# Side-chain swaps in an antibody Fv against diaminopimelate epimerase

Target, diaminopimelate epimerase from Bacillaceae (possibly a single domain): MNYLFHFETMKVVMIMKEEYRFRFQVHKVEESGDEYQSRDVTVFARIYNNKKDLICEGLFRVRFNAIGIYPFPADVAELISSKHLQRLLLMELKRYIKPQRKYLTPGEYKPVW

Starting Fv: VH: EVQLVQSGAEVKKPGESLKISCKGSGYGFDDLRTGWVRQMPGKGLEWMGYILVPYESTRYSEKFKVQVTISADKSISTAYLQWSSLKASDTAMYYCARSNGTLFRFHRLYVWGQGTLVTVSS VL: DIVMTQTPLSLSVTPGQPASISCRSSQSYTNDDAKNRLHWYLQKPGQSPQLLIYEASKRASGVPDRFSGSGSGTDFTLKISRVEAEDVGVYYCMQKRPLRYTFGQGTKVEIK

In silico complex, binder last:
């Protein structure tokens, strides 16, 4: 049985003239093995347009440590062609992880939806 | 290292149901997107859909979304393709495939199963 | 919907001669995104497809250097500098989209 934290949030982001709705949940957390005691969070994300159609879903990594929070741009570029949406998702991933850092311990997290 | 082994060939009649399987071994089956591809006799490859196993999230090509069901059993590292009522036009080779690695970073179909021939005839 | 169009659909080649296969997407990505998402597969007779070229121009492991890929935007090309007997089969381009994959129709390569 897995007793790990589950985090879920749904956020609507209004940037410029486009609306995107982001739904995130943590998939797993791993120790990175670097000298900064970093942890790598794999986040499952669904992205909806302003008509609430699903336009993208996938797994995106975010590294965090005492210095900062670093989404992996390559993961985002793999799934998303729009540079604008890539930058938006990177920002929203960082915002999603920031308040949860002390609760994101290594392990797998069960899906909540 | 990663291998996909599909269930054996099937000979069926129109109207029968069928569920074929694709069993993964090696790394990361439950972290990976498993796709299904149809190849009709003498024809090209057609992407049918995928399942993202950890979330049982499925996506279908519009052509196939009411014709088949994609599912998985994570406990035995197996993905499935299922018909509730076969038609003669479902006669084809069916492949499963997935991207390499433990994350969907490269999203290319690197590992392919050996194929399952489905023959539907009167 | 996006269509990937291959030309020619069939190619009969004398051993040792070059071959060239074109793949065109009906919709444009930016140059970098387009080539990162464009892959070539070879299906030899009686076999499953196998990855040949990924990200438009990178050879998969074990692929001879007589195979090369190029292109960007909507137009991509696979070239075989000297066709050999083991190169017979059907060549497919494939482009990955956020929620789906799209294959070209295939190009059958045969030896004269």
């Amino acid at each position: 049985m897995n007793y790990l934290f589950h985090f879920e949030t749904m956020k609507v982001v209004m940037i410029m003239k486009e609306e995107y709705r982001f739904r995130f949940q943590v998939h797993k957390v791993e120790e990175s093995g670097d000298e900064y005691q970093s942890r790598d969070v794999t986040v499952f994300a669904r992205i909806y347009n302003n008509k609430k159609d699903l336009i993208c879903e996938g797994l995106f990594r975010v590294r965090f440590n005492a210095i900062g929070i670093y989404p992996f741009p390559a993961d985002v570029a793999e799934l998303i062609s729009s540079k604008h949406l890539q930058r938006l998702l990177l920002m929203e991933l960082k915002r999603y992880i920031k308040p949860q850092r002390k609760y994101l311990t290594p392990g797998e997290y069960k899906p909540v939806w | 290292e990663v291998q996909l082994v599909q269930s054996g060939a099937e000979v069926k009649k129109p109207g029968e149901s069928l569920k074929i399987s694709c069993k993964g071994s090696g790394y990361g089956f439950d972290d990976l997107r498993t796709g299904w591809v149809r190849q009709m006799p003498g024809k090209g490859l057609e992407w049918m859909g995928y399942i993202l196993v950890p979330y049982e999230s499925t996506r279908y090509s519009e052509k196939f979304k009411v014709q088949v069901t994609i599912s998985a059993d994570k406990s035995i590292s197996t993905a499935y393709l299922q018909w509730s009522s076969l038609k003669a036009s479902d006669t084809a080779m069916y492949y499963c495939a997935r991207s390499n690695g433990t994350l969907f970073r490269f999203h290319r179909l690197y590992v392919w199963g050996q194929g399952t021939l489905v023959t539907v005839s009167s | 919907d996006i269509v990937m169009t291959q030309t020619p659909l069939s190619l009969s080649v004398t051993p040792g001669q070059p071959a060239s296969i074109s793949c065109r997407s009906s919709q444009s990505y930016t140059n970098d995104d387009a080539k990162n998402r464009l892959h070539w597969y070879l299906q030899k007779p009686g076999q499953s497809p196998q990855l040949l070229i990924y990200e438009a121009s990178k050879r998969a492991s074990g692929v001879p250097d007589r195979f090369s890929g190029s292109g960007s935007g909507t137009d991509f090309t696979l070239k075989i500098s000297r066709v050999e007997a083991e190169d017979v089969g059907v060549y497919y381009c494939m482009q990955k989209r956020p929620l789906r994959y799209t294959f070209g129709q295939g190009t059958k390569v045969e030896i004269k």

The site centres on target strands carrying His27, Phe44, Arg46 and the stretch from Ile55 to Arg61, alongside a helix and loop spanning Asp75 to Ser82. Binder residues take the prefix H: (heavy) or L: (light), while target residues have none. Numbering is sequential along each chain. All structures and outcomes here come from computation, with nothing measured.

Each variant is built on, and compared with, the best design so far: the incumbent.

## Variant 1: H:p.Thr102Arg, L:p.Arg37Phe, L:p.Leu99Val

Computed binding goes up, and all three swaps carry forward. L:Arg37 hydrogen-bonds to the backbone of Glu78 and Ile80, whereas phenylalanine only grazes Glu78. The shorter L:Val99 keeps Leu54 but lets go of Ile55 and Cys56, and neither residue at H:102 has a steady partner.

Elsewhere, H:Phe104 meets Glu78, and L:Asp33 gains a backbone hydrogen bond to Ser81 while nearing the like-charged Glu18. The loops may settle better overall, but no single swap can be credited.

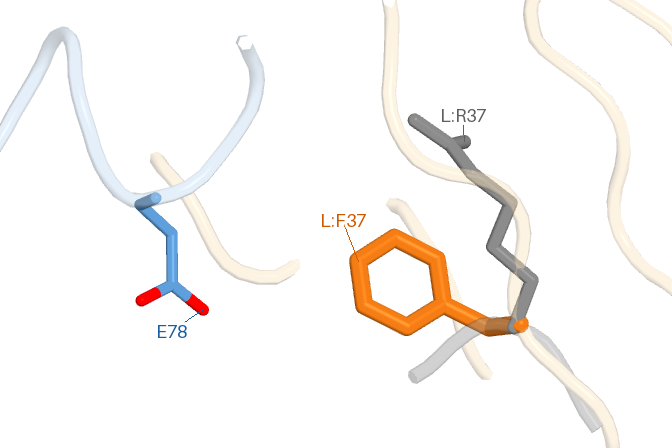
L:p.Arg37Phe beside Glu78, with the old binder overlaid on the new pose, the old side chain gray, the new one orange and target residues blue. Each close-up shows one of several predicted models, with close polar atoms joined by dashes; the description keeps to bonds found in a majority of the models.

## Variant 2: H:p.Tyr55Ile, H:p.Phe104Gly

Predicted binding is about the same, so the incumbent stays. In CDR-H2, H:Tyr55 lies against Gln25, His27, Phe44, Leu59 and Pro111 and hydrogen-bonds to His27. Isoleucine loses that bond and covers a smaller patch: His27, Phe44 and Trp113. H:Gly104 gives up most of the Glu78 contact, so neither ring looks essential here.

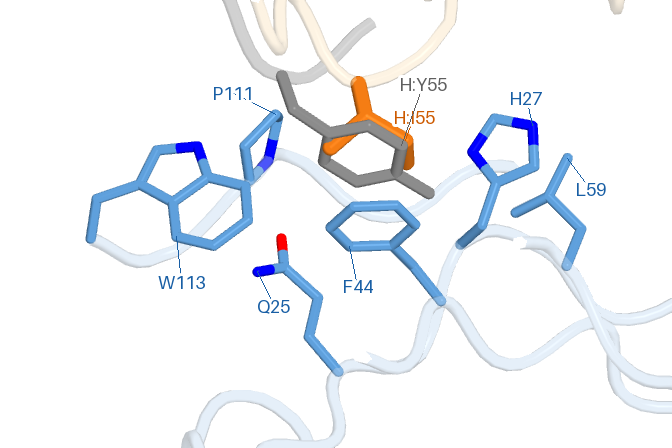
H:p.Tyr55Ile among Gln25, His27, Phe44, Leu59, Pro111 and Trp113.

## Variant 3: H:p.Asp31Glu, H:p.Leu103Ile

By the model, this variant is less likely to bind, and it is dropped. In the incumbent, H:Asp31 has no stable contact, while H:Leu103 in CDR-H3 rests on Leu59. The variant cannot be placed reliably on the target, so contacts cannot explain the cost of these conservative swaps.

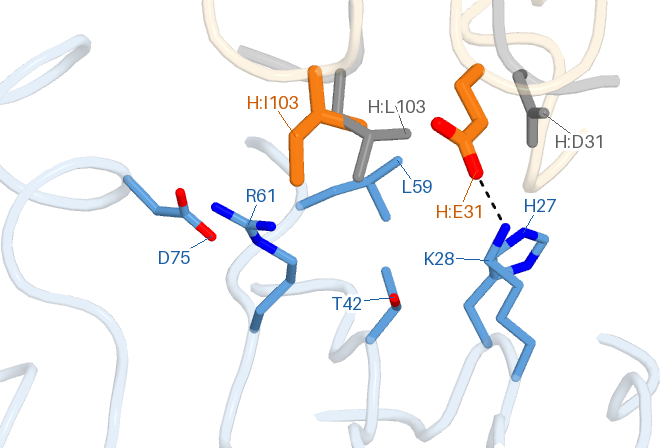
H:p.Leu103Ile and H:p.Asp31Glu with His27, Lys28, Thr42, Leu59, Arg61 and Asp75.

## Variant 4: H:p.Tyr55Phe, H:p.Leu103Ser, L:p.Asn31Asp

Computed binding holds level, and the swaps are not kept. H:Phe55 retains His27, Phe44 and Leu59 but loses Gln25, Pro111 and the hydrogen bond. H:Ser103 still reaches Leu59, and L:31 has no lasting contact either way. The preserved hydrophobic contacts may be why little changes.

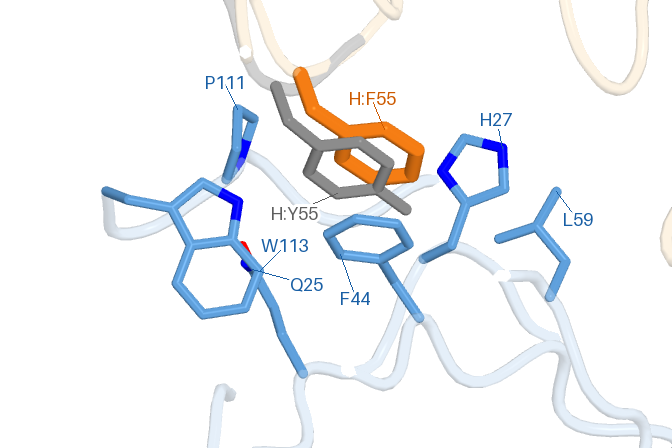
H:p.Tyr55Phe with His27, Phe44, Leu59 and their neighbours.

## Variant 5: H:p.Pro54His, L:p.Phe37Arg

This pair is expected to reduce affinity and is discarded. The incumbent's H:Pro54 sits against His27, and L:Phe37 brushes Glu78. No dependable pose emerges for the variant. Removing proline might loosen CDR-H2, but restoring arginine at L:37 could also be responsible.

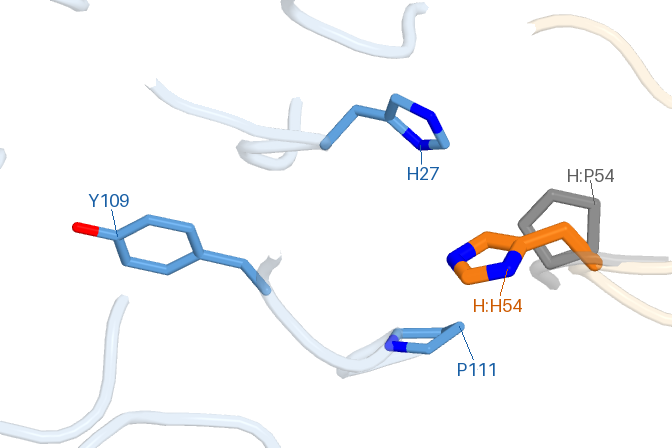
H:p.Pro54His near His27, Tyr109 and Pro111.

## Variant 6: H:p.Tyr55Leu, H:p.Phe104Gly

The model finds this variant about as likely to bind as the incumbent, which remains. Leucine keeps only Phe44 from the tyrosine's patch, and glycine skims Leu59 and Glu78. A new salt bridge from H:Asp30 to Lys28 may offset the lost packing.

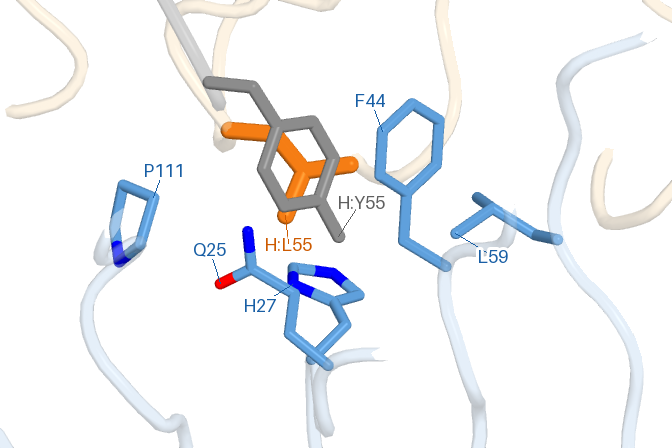
H:p.Tyr55Leu with Gln25, His27, Phe44, Leu59 and Pro111.

## Variant 7: H:p.Tyr55Phe, L:p.Pro98Asn

Together these swaps are expected to enhance affinity, making this the incumbent. H:Phe55 loses Leu59 and the His27 hydrogen bond but keeps the remaining packing, and it adds Trp113 through both packing and a backbone hydrogen bond. In CDR-L3, L:Asn98 touches Ile55 just as proline does.

The same phenylalanine appears in variant 4 without a gain, so the benefit may depend on the accompanying swaps, perhaps through a more flexible CDR-L3.

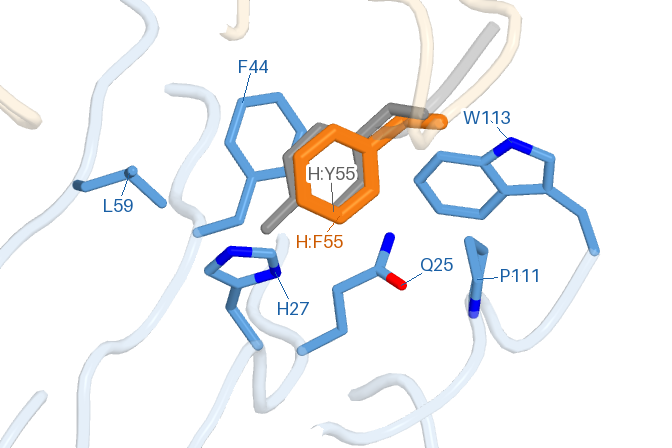
H:p.Tyr55Phe amid Gln25, His27, Phe44, Leu59, Pro111 and Trp113.

## Variant 8: H:p.Phe104Ser, L:p.Phe37Tyr

Expected affinity hardly moves, and neither swap is adopted. In the incumbent, H:Phe104 now leans on Asp75 and L:Phe37 on Leu79. Serine only brushes Glu78, while tyrosine hydrogen-bonds to that residue's backbone. Polar contacts with Lys28 and Glu57 appear as H:Leu103 leaves Leu59, suggesting an even trade between polar bonds and packing.

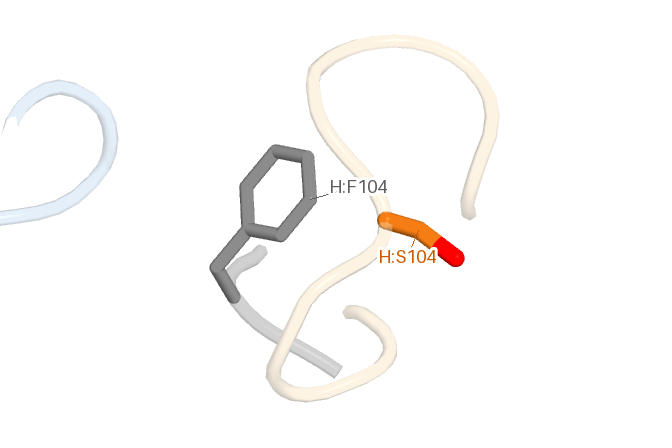
H:p.Phe104Ser, with the old binder overlaid on the new pose and no target residue near enough to draw.

## Variant 9: H:p.Phe104Arg, L:p.Lys35Leu

Computed binding is essentially unchanged, leaving the incumbent in place. In CDR-L1, L:Lys35 bonds to the backbone of Ala77 and Leu79 and lies along Glu78 and Ser81. Leucine instead finds the hydrophobic Ile55, Ile80 and Leu85, and the pose shifts. H:Arg104 exchanges Asp75 for the like-charged Arg61. Hydrogen bonds gained at Glu57 may balance those lost at Ser81 and Tyr20.

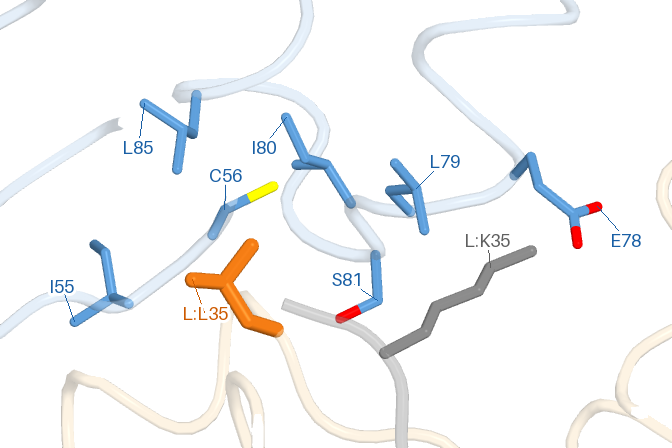
L:p.Lys35Leu with Ile55, Cys56, Glu78 through Ser81, and Leu85.

## Variant 10: H:p.Leu32Tyr, L:p.Val99Ile

Computed binding goes down, so both swaps are rejected. H:Leu32 in CDR-H1 contacts Leu59, but the bulkier tyrosine finds no steady partner. L:Ile99 meets Leu54 as valine does, and H:Leu52 loses Glu57. The missing leucine contact is a plausible cause, though it is not tested alone.

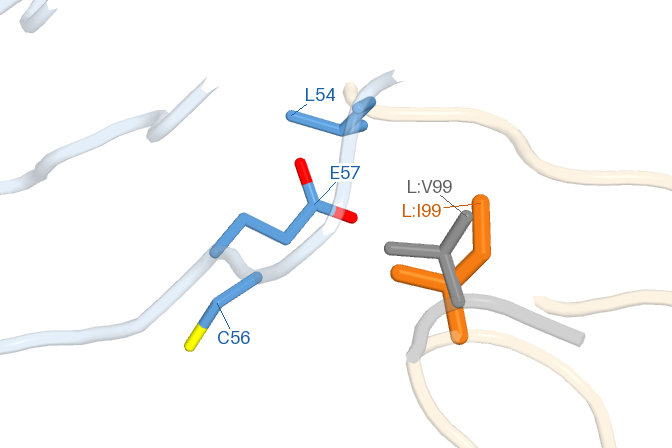
L:p.Val99Ile beside Leu54, Cys56 and Glu57.

## Variant 11: H:p.Asp30Thr, H:p.Arg33Phe

This variant is more likely to bind, by the model, and becomes the incumbent. H:Asp30 sits near the like-charged Glu108, and H:Arg33 scarcely reaches Glu57. Neither replacement contacts the target consistently, but H:Ser57 gains a hydrogen bond to Glu57 and H:Phe104 reaches Leu79. Less repulsion and better seating of nearby loops could explain the gain.

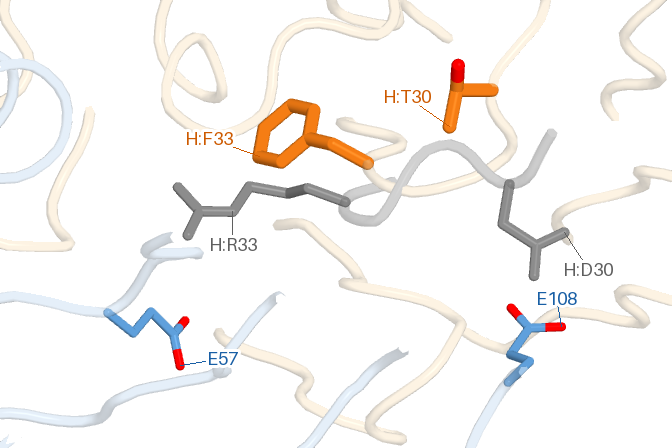
H:p.Asp30Thr and H:p.Arg33Phe with Glu57 and Glu108.

## Variant 12: H:p.Leu52Phe, H:p.Leu103Ser

Reduced affinity is expected, and the incumbent stands. H:Leu52 touches Phe44 and Glu57, whereas phenylalanine touches Phe44 and Leu59. H:Ser103 keeps Leu59 but loses Arg61. Despite added packing by H:Phe55 and H:Phe106, the contacts gained in variant 11 disappear. Since variant 4 tolerates the serine, suspicion falls on the larger ring at H:52, though the backgrounds differ.

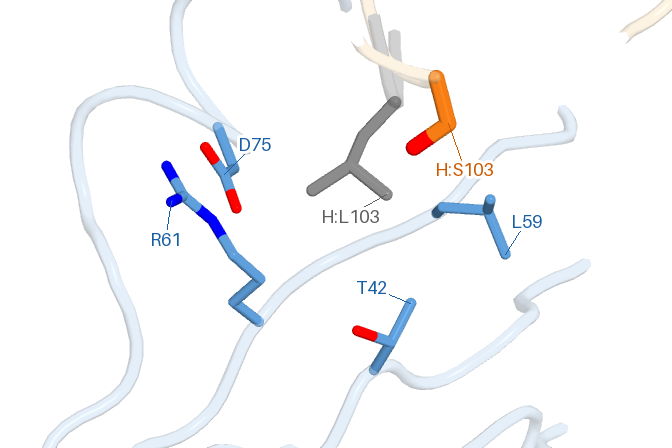
H:p.Leu103Ser near Thr42, Leu59, Arg61 and Asp75.

## Variant 13: L:p.Ala34Ile, L:p.Asn98Leu

Computed binding rises, and both swaps join the incumbent. L:Ala34 only skims the surface between Ile55 and Ser81, while isoleucine settles against Ile55 and Cys56. L:Leu98 keeps the Ile55 contact with a nonpolar side chain. Together they probably bury this hydrophobic patch more fully.

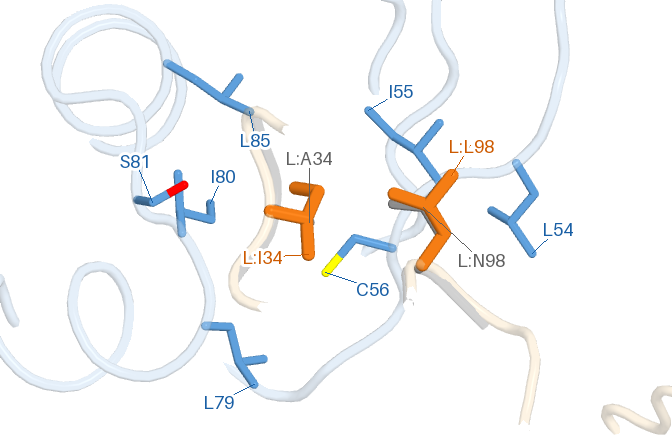
L:p.Ala34Ile and L:p.Asn98Leu around Leu54, Ile55, Cys56, Leu79 through Ser81, and Leu85.

## Variant 14: H:p.Leu52Arg, H:p.Phe55Asn

The model rates this variant less likely to bind, and it is set aside. H:Arg52 keeps leucine's partners and adds a salt bridge to Glu57, but H:Ser57 loses its bond there. H:Asn55 retains Phe44 and bonds to the Trp113 backbone while giving up His27 and Leu59. Even with a further salt bridge from H:Lys74 to Glu108, the polar gains apparently fail to repay the lost hydrophobic cover.

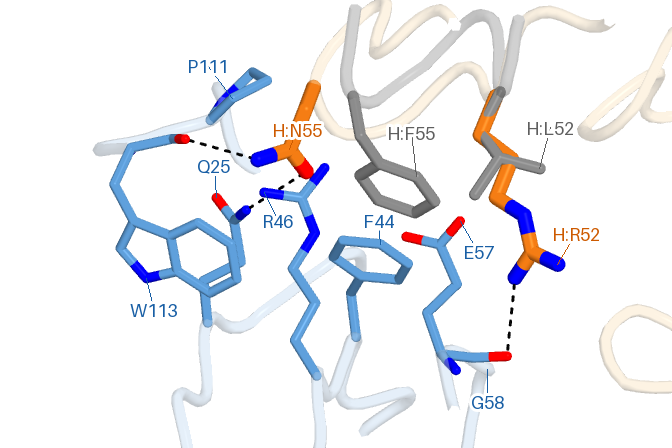
H:p.Phe55Asn and H:p.Leu52Arg with Phe44, Arg46, Glu57, Trp113 and nearby residues.

## The final design

Variant 13, which also carries the swaps from variants 1, 7 and 11, is best overall. By the model, it is far more likely to bind than the start, and its interface is confidently predicted.

Final Fv: VH: EVQLVQSGAEVKKPGESLKISCKGSGYGFTDLFTGWVRQMPGKGLEWMGYILVPFESTRYSEKFKVQVTISADKSISTAYLQWSSLKASDTAMYYCARSNGRLFRFHRLYVWGQGTLVTVSS VL: DIVMTQTPLSLSVTPGQPASISCRSSQSYTNDDIKNFLHWYLQKPGQSPQLLIYEASKRASGVPDRFSGSGSGTDFTLKISRVEAEDVGVYYCMQKRLVRYTFGQGTKVEIK

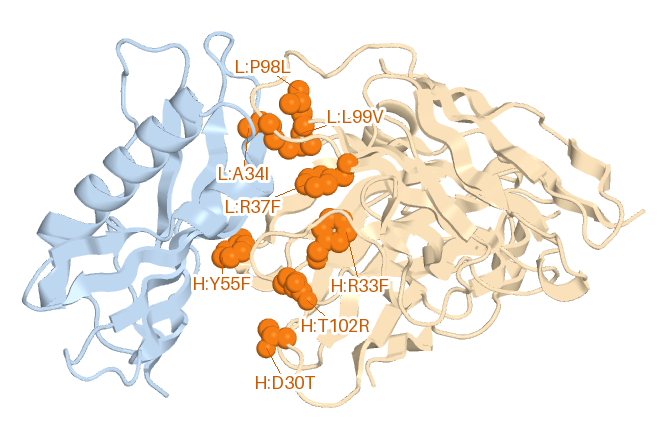
The whole final complex, with the target pale blue, the binder pale orange and side chains that differ from the start as orange spheres.

## What this target wants

The predictions favor hydrophobic cover over the strands. H:Leu52, H:Pro54 and H:Phe55 take the His27 and Phe44 patch, while H:Leu32, H:Leu103 and H:Phe106 surround Leu59. L:Ile34, L:Leu98 and L:Val99 supply aliphatic side chains for Leu54 through Cys56.

Polar groups are favored at specific anchors. Glu57 takes hydrogen bonds from H:Tyr50 and H:Ser57 and a salt bridge from H:Arg59, and Glu78 pairs with H:Arg105. L:Asp32, L:Asp33 and L:Lys35 hold the Ala77 to Ser82 segment, largely through backbone hydrogen bonds.

H:104 appears permissive, and H:55 accepts several nonpolar side chains. Because every swap is tested alongside others, the cautions are tentative: the predictions lean against an acid near Glu108, bulkier residues at H:32 or H:52, replacing H:Pro54, and a small polar residue at H:55.